# Side-chain substitutions in a minibinder against HisH

The starting design is a 63-residue minibinder that sets two helices and their connecting loop against HisH, a subunit of bacterial imidazole glycerol phosphate synthase. All structures and binding outcomes here are computed by a model, not measured.

Target sequence: MSAAATRVGIVDYGMGNLYSVAKAVEHLGGKPIVSGRGSELAATDRIIFPGVGAFGDCMAALEARELGDFIRTAAQTRPFLGICLGMQMLMDSSTEHGEHAGLGLLPGRVIAFPEEALRTADGRRLKIPHMGWNELHQQMQHPLFAGVPQNAWFYFVHSFYVEPSAPGILAASSDYVLPFCAAVAADNLFALQCHPEKSGIAGLRLIGNFLDWDGDRGADHAI

Starting binder: QTELEEIERFVRAQVVEAQPYTKEEILQMVLDEFGVEEDSDFTKEELRVLVEELYEKYKKELQ

Modelled complex:
């Protein structure tokens, strides 16, 4: 292990399974720094923004810790990875349990799976949340996908999904009830709905790619 | 598929050659994902036994 290991800030606003993310980073040769303090996070080389739970609660928790300005700055200035709610919170808004503003970093909204689409052609009803293994259909060439097989299986658990308002940020899709946006990317910002820290070899590969990524969509950071 | 099959697939994914997680960490991940639901087929103690068996099974398969 090099003494100059990549420092990875993992944002702790009280909403997320931070241990698994930190452990994956450490295993892959990064130095995880789990913190709820903007000053400590600002000293890291890159940011992972995780989250689980309800959108409004997560936004309130982030605001209570005064982390909103830091996140908006970090998402524009260094390699930035959003996971699960950390993807959803980057959007303009969510309809989860009412109308809530997001961070407004990426164009789109977070909405529920439509009730009529939950019914299959044979009359069965698909369950919410979407929980389990599903394919990640890559829609963009991206350094974080290096060595990740097309249609690799990732672990999903969510009741709401991102609907981008512009097609240029769609990095990956998946199919549950309908095709939905499973990952977004713009410049130094990448985010996905599934949990790469819980997705075995494919997920660990993606996180490893993130540790080497310089934030440029075209850069092969493995060099 | 059944809850058992979901747990099997979940544990198998965490037991890889370049393994980031200990057996106890995998157990905690399973408890977090499956042990909180009121309608789960398994109690926490049953999950502990199941995860132990699956971990040893999949670890041997890697050897």
């Amino acid at each position: 292990m090099s003494a100059a290991a990549t420092r990875v800030g993992i944002v702790d606003y009280g909403m997320g399974n931070l241990y698994s993310v930190a452990k994956a980073v450490e295993h892959l040769g990064g130095k995880p720094i789990v913190s709820g303090r903007g000053s400590e996070l600002a000293a890291t080389d890159r940011i992972i923004f995780p989250g689980v739970g309800a959108f409004g609660d997560c936004m309130a928790a982030l605001e209570a810790r005064e982390l909103g300005d830091f996140i908006r700055t970090a998402a524009q200035t260094r390699p930035f990875l959003g996971i699960c709610l950390g993807m959803q919170m980057l959007m303009d808004s969510s309809t989860e349990h009412g109308e809530h503003a997001g961070l407004g970093l990426l164009p789109g909204r977070v909405i529920a799976f439509p009730e009529e689409a939950l019914r299959t052609a044979d009359g069965r009803r698909l369950k919410i949340p979407h929980m389990g293994w599903n394919e990640l259909h890559q829609q963009m060439q991206h350094p974080l996908f290096a060595g990740v097989p097309q249609n690799a299986w990732f672990y999903f658990v969510h009741s709401f999904y991102v609907e981008p308002s512009a097609p240029g940020i769609l990095a990956a899709s998946s199919d549950y009830v309908l095709p939905f946006c499973a990952a977004v990317a713009a410049d130094n910002l990448f985010a996905l709905q599934c949990h790469p820290e819980k997705s075995g070899i494919a997920g660990l590969r993606l996180i490893g790619n993130f540790l080497d990524w310089d934030g440029d969509r075209g850069a092969d950071h493995a060099i | 598929q059944t809850e058992l099959e979901e747990i099997e697939r979940f544990v198998r994914a965490q037991v890889v050659e370049a393994q980031p997680y200990t057996k106890e960490e995998i157990l905690q991940m399973v408890l977090d994902e499956f042990g909180v639901e009121e309608d789960s087929d398994f109690t926490k103690e049953e999950l502990r036994v199941l995860v132990e068996e699956l971990y040893e099974k999949y670890k041997k398969e890697l050897q």

On the binder's first helix, Arg9 and Ala13 lie against target Trp133, while Phe10 and Gln14 meet target Lys198. The loop brings Pro20 and Tyr21 to the target helix bearing Ser20, Lys23 and His27. On the binder's second helix, Glu25 and Glu33 form salt bridges with target Lys23 and Lys198, respectively.

Each mutant is built from and compared with the baseline, the best design so far. Residues belong to the binder unless marked as the target's.

## Val16→Leu + Ala18→Gln

This pair is predicted to impair binding. In the baseline, Val16 touches target Ile201, and the Ala18 backbone hydrogen-bonds to target His27. Larger side chains may crowd this end of helix 1, but the mutant cannot be placed reliably enough to tell.

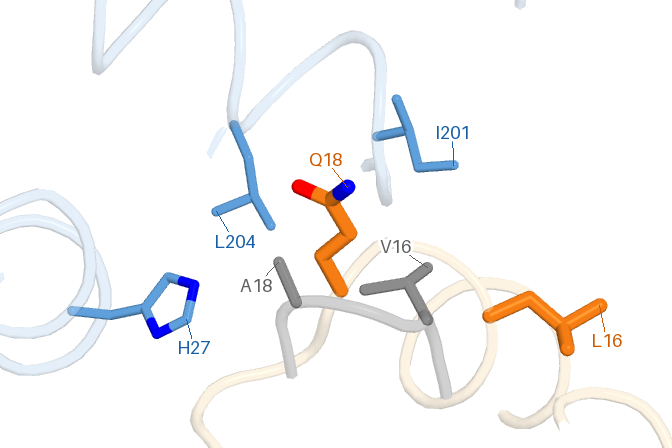
Val16→Leu and Ala18→Gln overlaid on the baseline pose near target His27, Ile201 and Leu204, with old side chains gray, new ones orange and target residues blue. Dashes in these pictures mark polar contacts in a single prediction; the text goes by what most predictions agree on, which may be fewer bonds.

## Glu6→Val + Glu37→Leu

Predicted affinity rises sharply, and both substitutions enter the baseline. Glu6, on helix 1, only grazes the target, whereas Val6 rests against target Gly132 and hydrogen-bonds through its backbone to target Trp133. Loop residue 37, previously without a steady partner, now reaches target Met131. Gln1 and Phe10 also gain contact with target Trp133. This largely nonpolar patch probably suits hydrocarbons better than carboxylates, which are costly to strip of water.

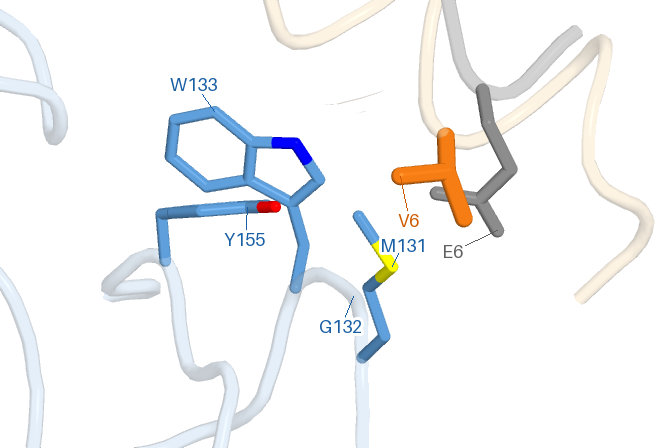
Glu6→Val beside target Met131, Gly132, Trp133 and Tyr155.

## Glu25→Leu

The mutant ranks far lower. Glu25 lies against target Tyr19 and hydrogen-bonds to it, a bond that leucine's side chain cannot make. No dependable binding arrangement emerges, which suggests that this site needs a polar partner.

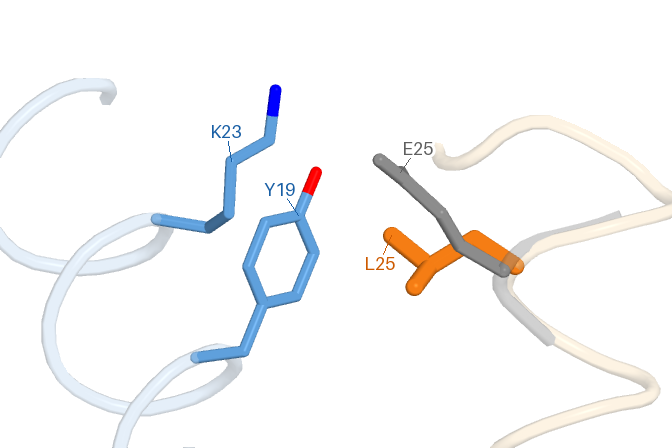
Glu25→Leu overlaid on the baseline pose near target Tyr19 and Lys23.

## Gln14→Met + Glu25→Phe

This combination is expected to be a much weaker binder. Met14 touches target Lys198 but lacks glutamine's hydrogen bond to that residue's backbone. Phe25 spreads over target Tyr19, Ser20 and Lys23 without glutamate's hydrogen bond, and Tyr21 loses its bond to target Ser20. Nonpolar contact seems a poor exchange for these polar links.

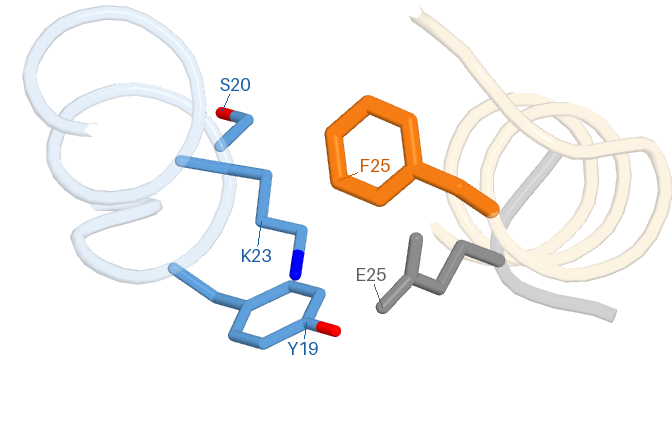
Glu25→Phe with target Tyr19, Ser20 and Lys23.

## Glu25→Asp + Glu33→Phe

By the model, this mutant is far less likely to bind, and its placement is uncertain. Aspartate keeps the charge at position 25, but phenylalanine can replace neither Glu33's hydrogen bond to target Tyr155 nor its salt bridge with target Lys198. Position 33 is the likelier cause, though the pair does not isolate it.

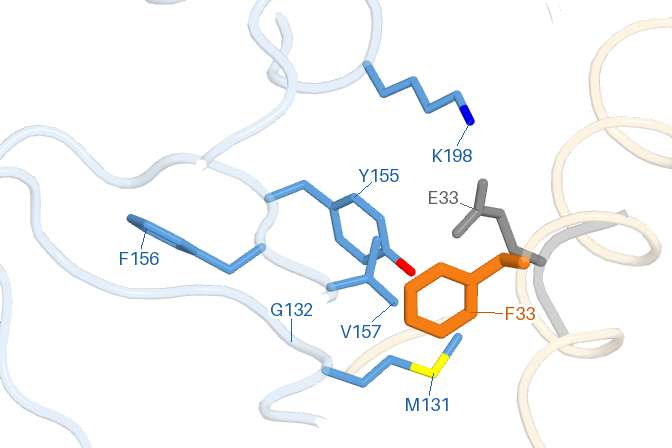
Glu33→Phe overlaid on the baseline pose, with target residues including Met131, Tyr155 and Lys198.

## Tyr21→Phe

Predicted affinity falls. Tyr21 hydrogen-bonds to the backbones of target Ser20 and Glu197, bridging two segments of HisH. Phenylalanine still touches target Lys23 but makes neither bond. Since only the hydroxyl is removed, that group appears to help anchor the loop.

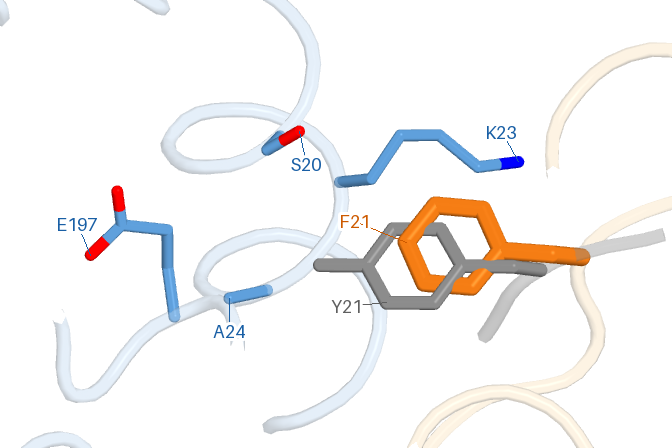
Tyr21→Phe among target Ser20, Lys23, Ala24 and Glu197.

## Arg9→Val + Phe10→Ile

These substitutions are predicted to impair binding severely. Arg9 lies against target Trp133 and Trp153, and Phe10 against target Trp133, Tyr155 and Lys198. The mutant has no trustworthy pose. Short, branched side chains may be unable to cover these rings as a flat guanidinium and a phenyl group do.

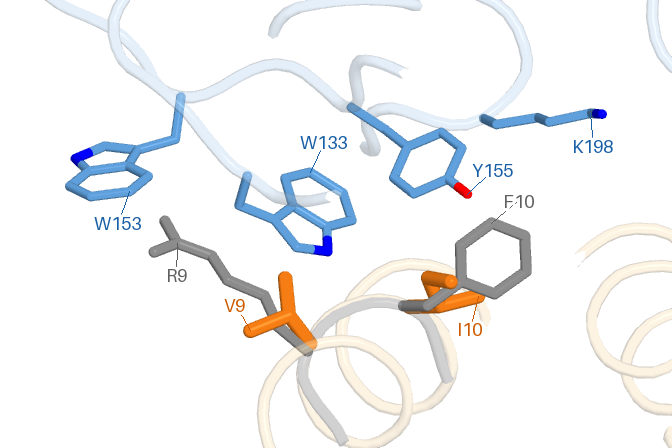
Arg9→Val and Phe10→Ile overlaid on the baseline pose near target Trp133, Trp153, Tyr155 and Lys198.

## Tyr21→Val + Phe34→Ile

The pair ranks far below the baseline, and the model cannot settle on a placement. Valine lacks both the ring and the bridging hydroxyl of Tyr21. On helix 2, isoleucine replaces a ring that meets target Met131 and Tyr155. Either loss could contribute.

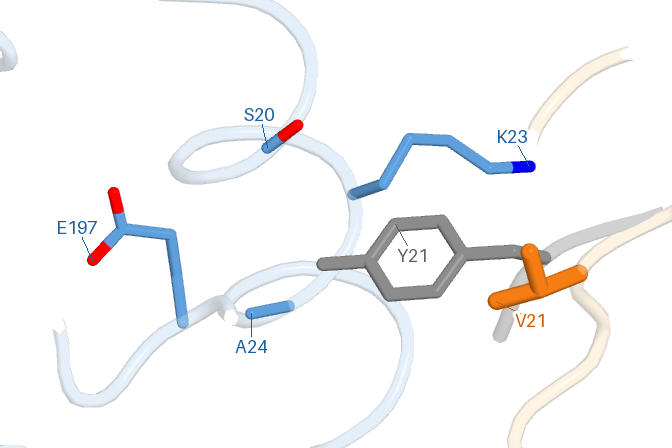
Tyr21→Val overlaid on the baseline pose near target Ser20, Lys23, Ala24 and Glu197.

## Ala18→Leu + Tyr21→Asn

A much weaker binder is expected. Leu18 adds contact with target Ile201 and Leu204, and Asn21 hydrogen-bonds to target Lys23. However, tyrosine's bonds to the target backbone disappear, and Phe10 leaves target Trp133. The gains, including a salt bridge from Asp39 to target Lys127, apparently do not compensate.

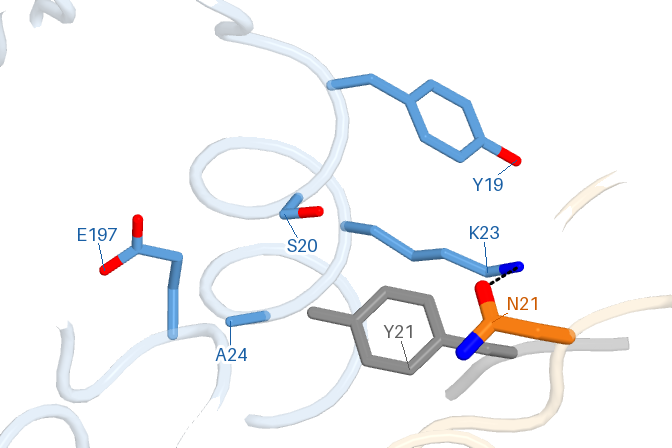
Tyr21→Asn with target Tyr19, Ser20, Lys23, Ala24 and Glu197.

## Gln1→Met + Glu25→Asp

This pair is predicted to improve binding and joins the baseline. At the N-terminus, Met1 stays against target Trp133 but gives up glutamine's hydrogen bond. Asp25 keeps the bond to target Tyr19 and forms a salt bridge with target Lys23, which Glu25 makes in the starting design but not in the outgoing baseline. The shorter acid may position its charge better, although either substitution could supply the gain.

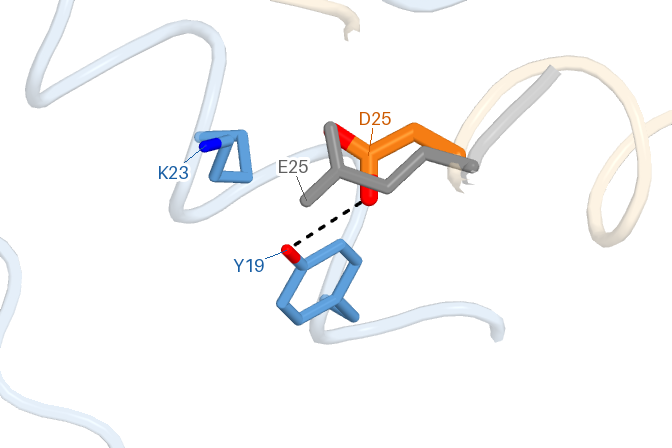
Glu25→Asp beside target Tyr19 and Lys23.

## Pro20→Arg + Phe34→Lys

Predicted affinity falls steeply. Arg20 preserves proline's contact with target His27 and adds a backbone hydrogen bond, but Lys34 no longer engages target Met131 or Tyr155. Val6 and Tyr21 also lose hydrogen bonding. A charge at position 34 is plausibly a poor match for the surface that the ring covers.

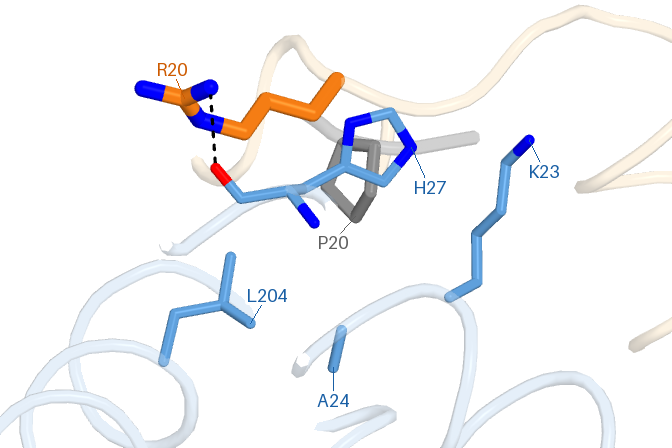
Pro20→Arg near target Lys23, Ala24, His27 and Leu204.

## Gln14→Glu + Ala18→Asn

The model finds this mutant much less likely to bind. Asn18 reaches target Gly200 and Leu204, where the baseline's Ala18 has no steady contact, but Glu14 only brushes the target. Glutamine's amide can donate a hydrogen bond to a backbone carbonyl and a carboxylate cannot, which probably explains the lost bond to target Lys198.

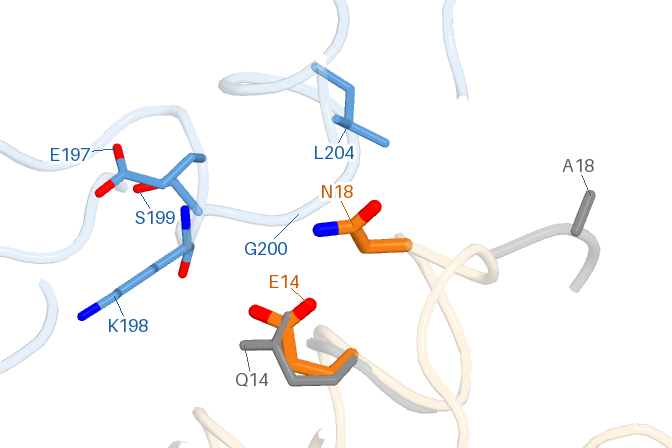
Gln14→Glu and Ala18→Asn near target Lys198, Ser199, Gly200 and Leu204, with the old binder overlaid on the new pose.

## Val6→Ala

Alanine ranks far lower. It scarcely reaches target Trp133, and both the backbone hydrogen bond and the contact with target Gly132 vanish. This single substitution suggests that valine's bulk helps seat helix 1, so being uncharged is not enough.

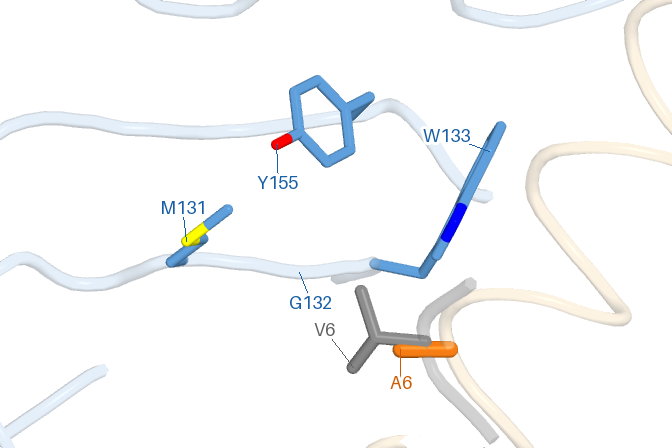
Val6→Ala beside target Met131, Gly132, Trp133 and Tyr155.

## Ala13→Met + Phe34→Tyr

Together these are predicted to impair binding greatly. Local contacts do not explain why: Met13 still meets target Trp133, while Tyr34 still touches target Met131 and now hydrogen-bonds to target Tyr155. Elsewhere, Val6 loses its backbone bond and Glu17 and Gln19 gain contacts, so the added bulk may shift the binder.

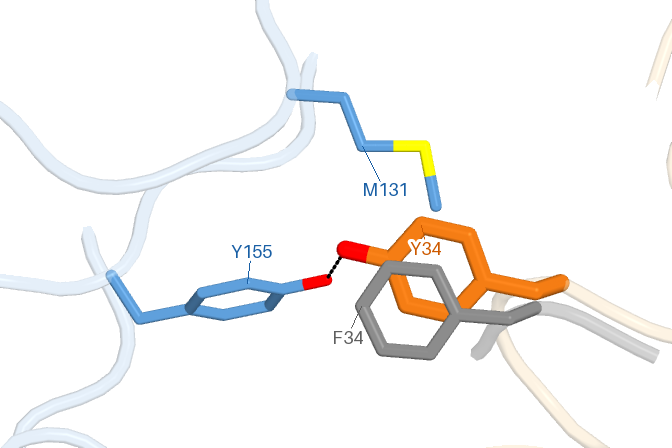
Phe34→Tyr with target Met131 and Tyr155.

## Phe10→Leu

Predicted affinity is essentially unchanged, and the baseline keeps Phe10. Leucine retains contact with target Trp133 and Tyr155, though not with target Lys198. An aromatic ring therefore seems dispensable if another hydrophobic side chain fits.

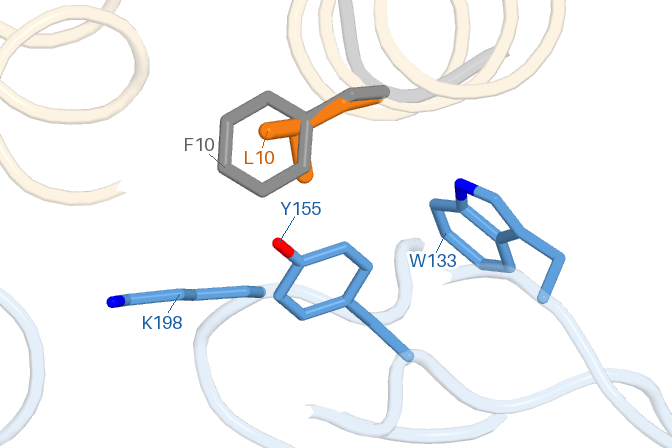
Phe10→Leu among target Trp133, Tyr155 and Lys198.

## Arg9→Lys + Phe10→Ile

This mutant is expected to be a far weaker binder, with no reliable pose. Lysine keeps the charge but lacks arginine's flat group for target Trp133 and Trp153. Isoleucine, unlike the tolerated leucine, branches close to the helix backbone. Either difference could matter.

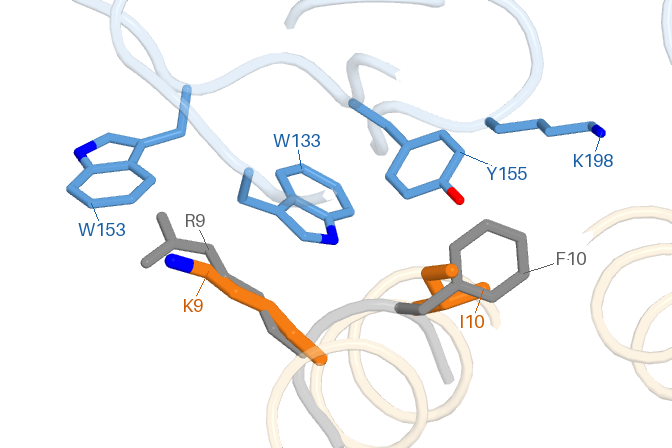
Arg9→Lys and Phe10→Ile with target Trp133, Trp153, Tyr155 and Lys198.

## Pro20→Ile

Isoleucine ranks higher and is carried forward. In the baseline, Pro20 touches only target His27, whereas Ile20 also reaches target Ala24 and Leu204. Nearby, Glu17 gains contact with target Gly200 and a hydrogen bond to the backbone of target Ile201. Isoleucine probably fills this nonpolar patch more fully.

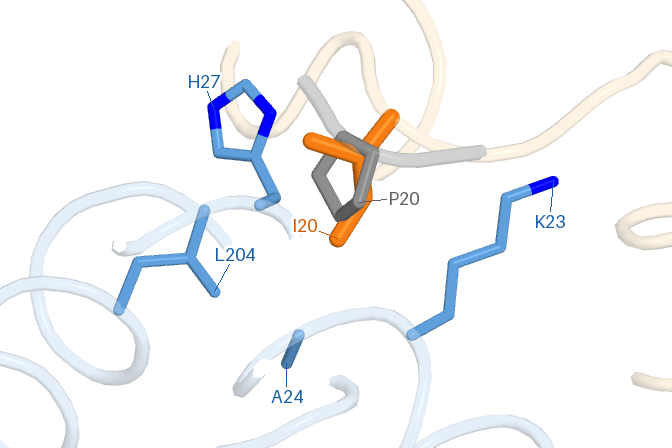
Pro20→Ile near target Lys23, Ala24, His27 and Leu204.

## The final design

The best design carries Gln1→Met + Glu6→Val + Pro20→Ile + Glu25→Asp + Glu37→Leu. It ranks far above the start, with a confidently predicted interface.

Final binder: MTELEVIERFVRAQVVEAQIYTKEDILQMVLDEFGVLEDSDFTKEELRVLVEELYEKYKKELQ

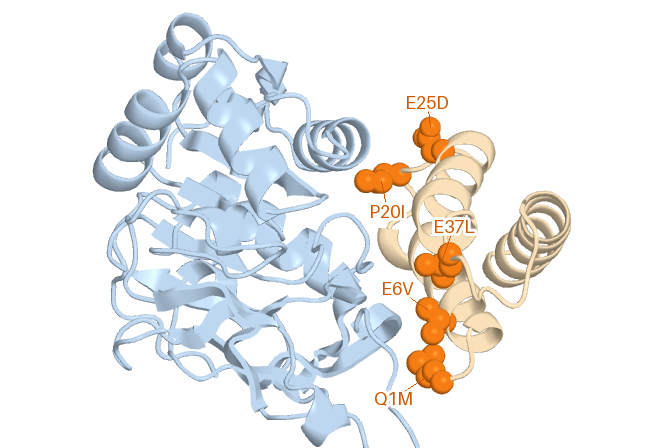
The final complex, with the target pale blue, the binder pale orange and side chains that differ from the start as orange spheres.

## What HisH wants from a binder

The predictions favor nonpolar cover on two patches. Around target Met131 and Trp133, that means valine at position 6 and phenylalanine or leucine at 10, alongside Arg9, Phe34 and Leu37, whose support comes only from paired substitutions. Around target Ala24, His27 and Leu204, it means isoleucine at 20.

Between these patches, the model favors specific polar partners, most clearly the Tyr21 hydroxyl for the target backbone and an acid at 25 for target Tyr19 and Lys23. Paired substitutions also point to an amide at 14 and an acid at 33, both by target Lys198.

The predictions argue against making these polar positions hydrophobic or shrinking Val6. With less certainty, they also disfavor isoleucine at 10, a charge at 34 and extra bulk at 13 or 18.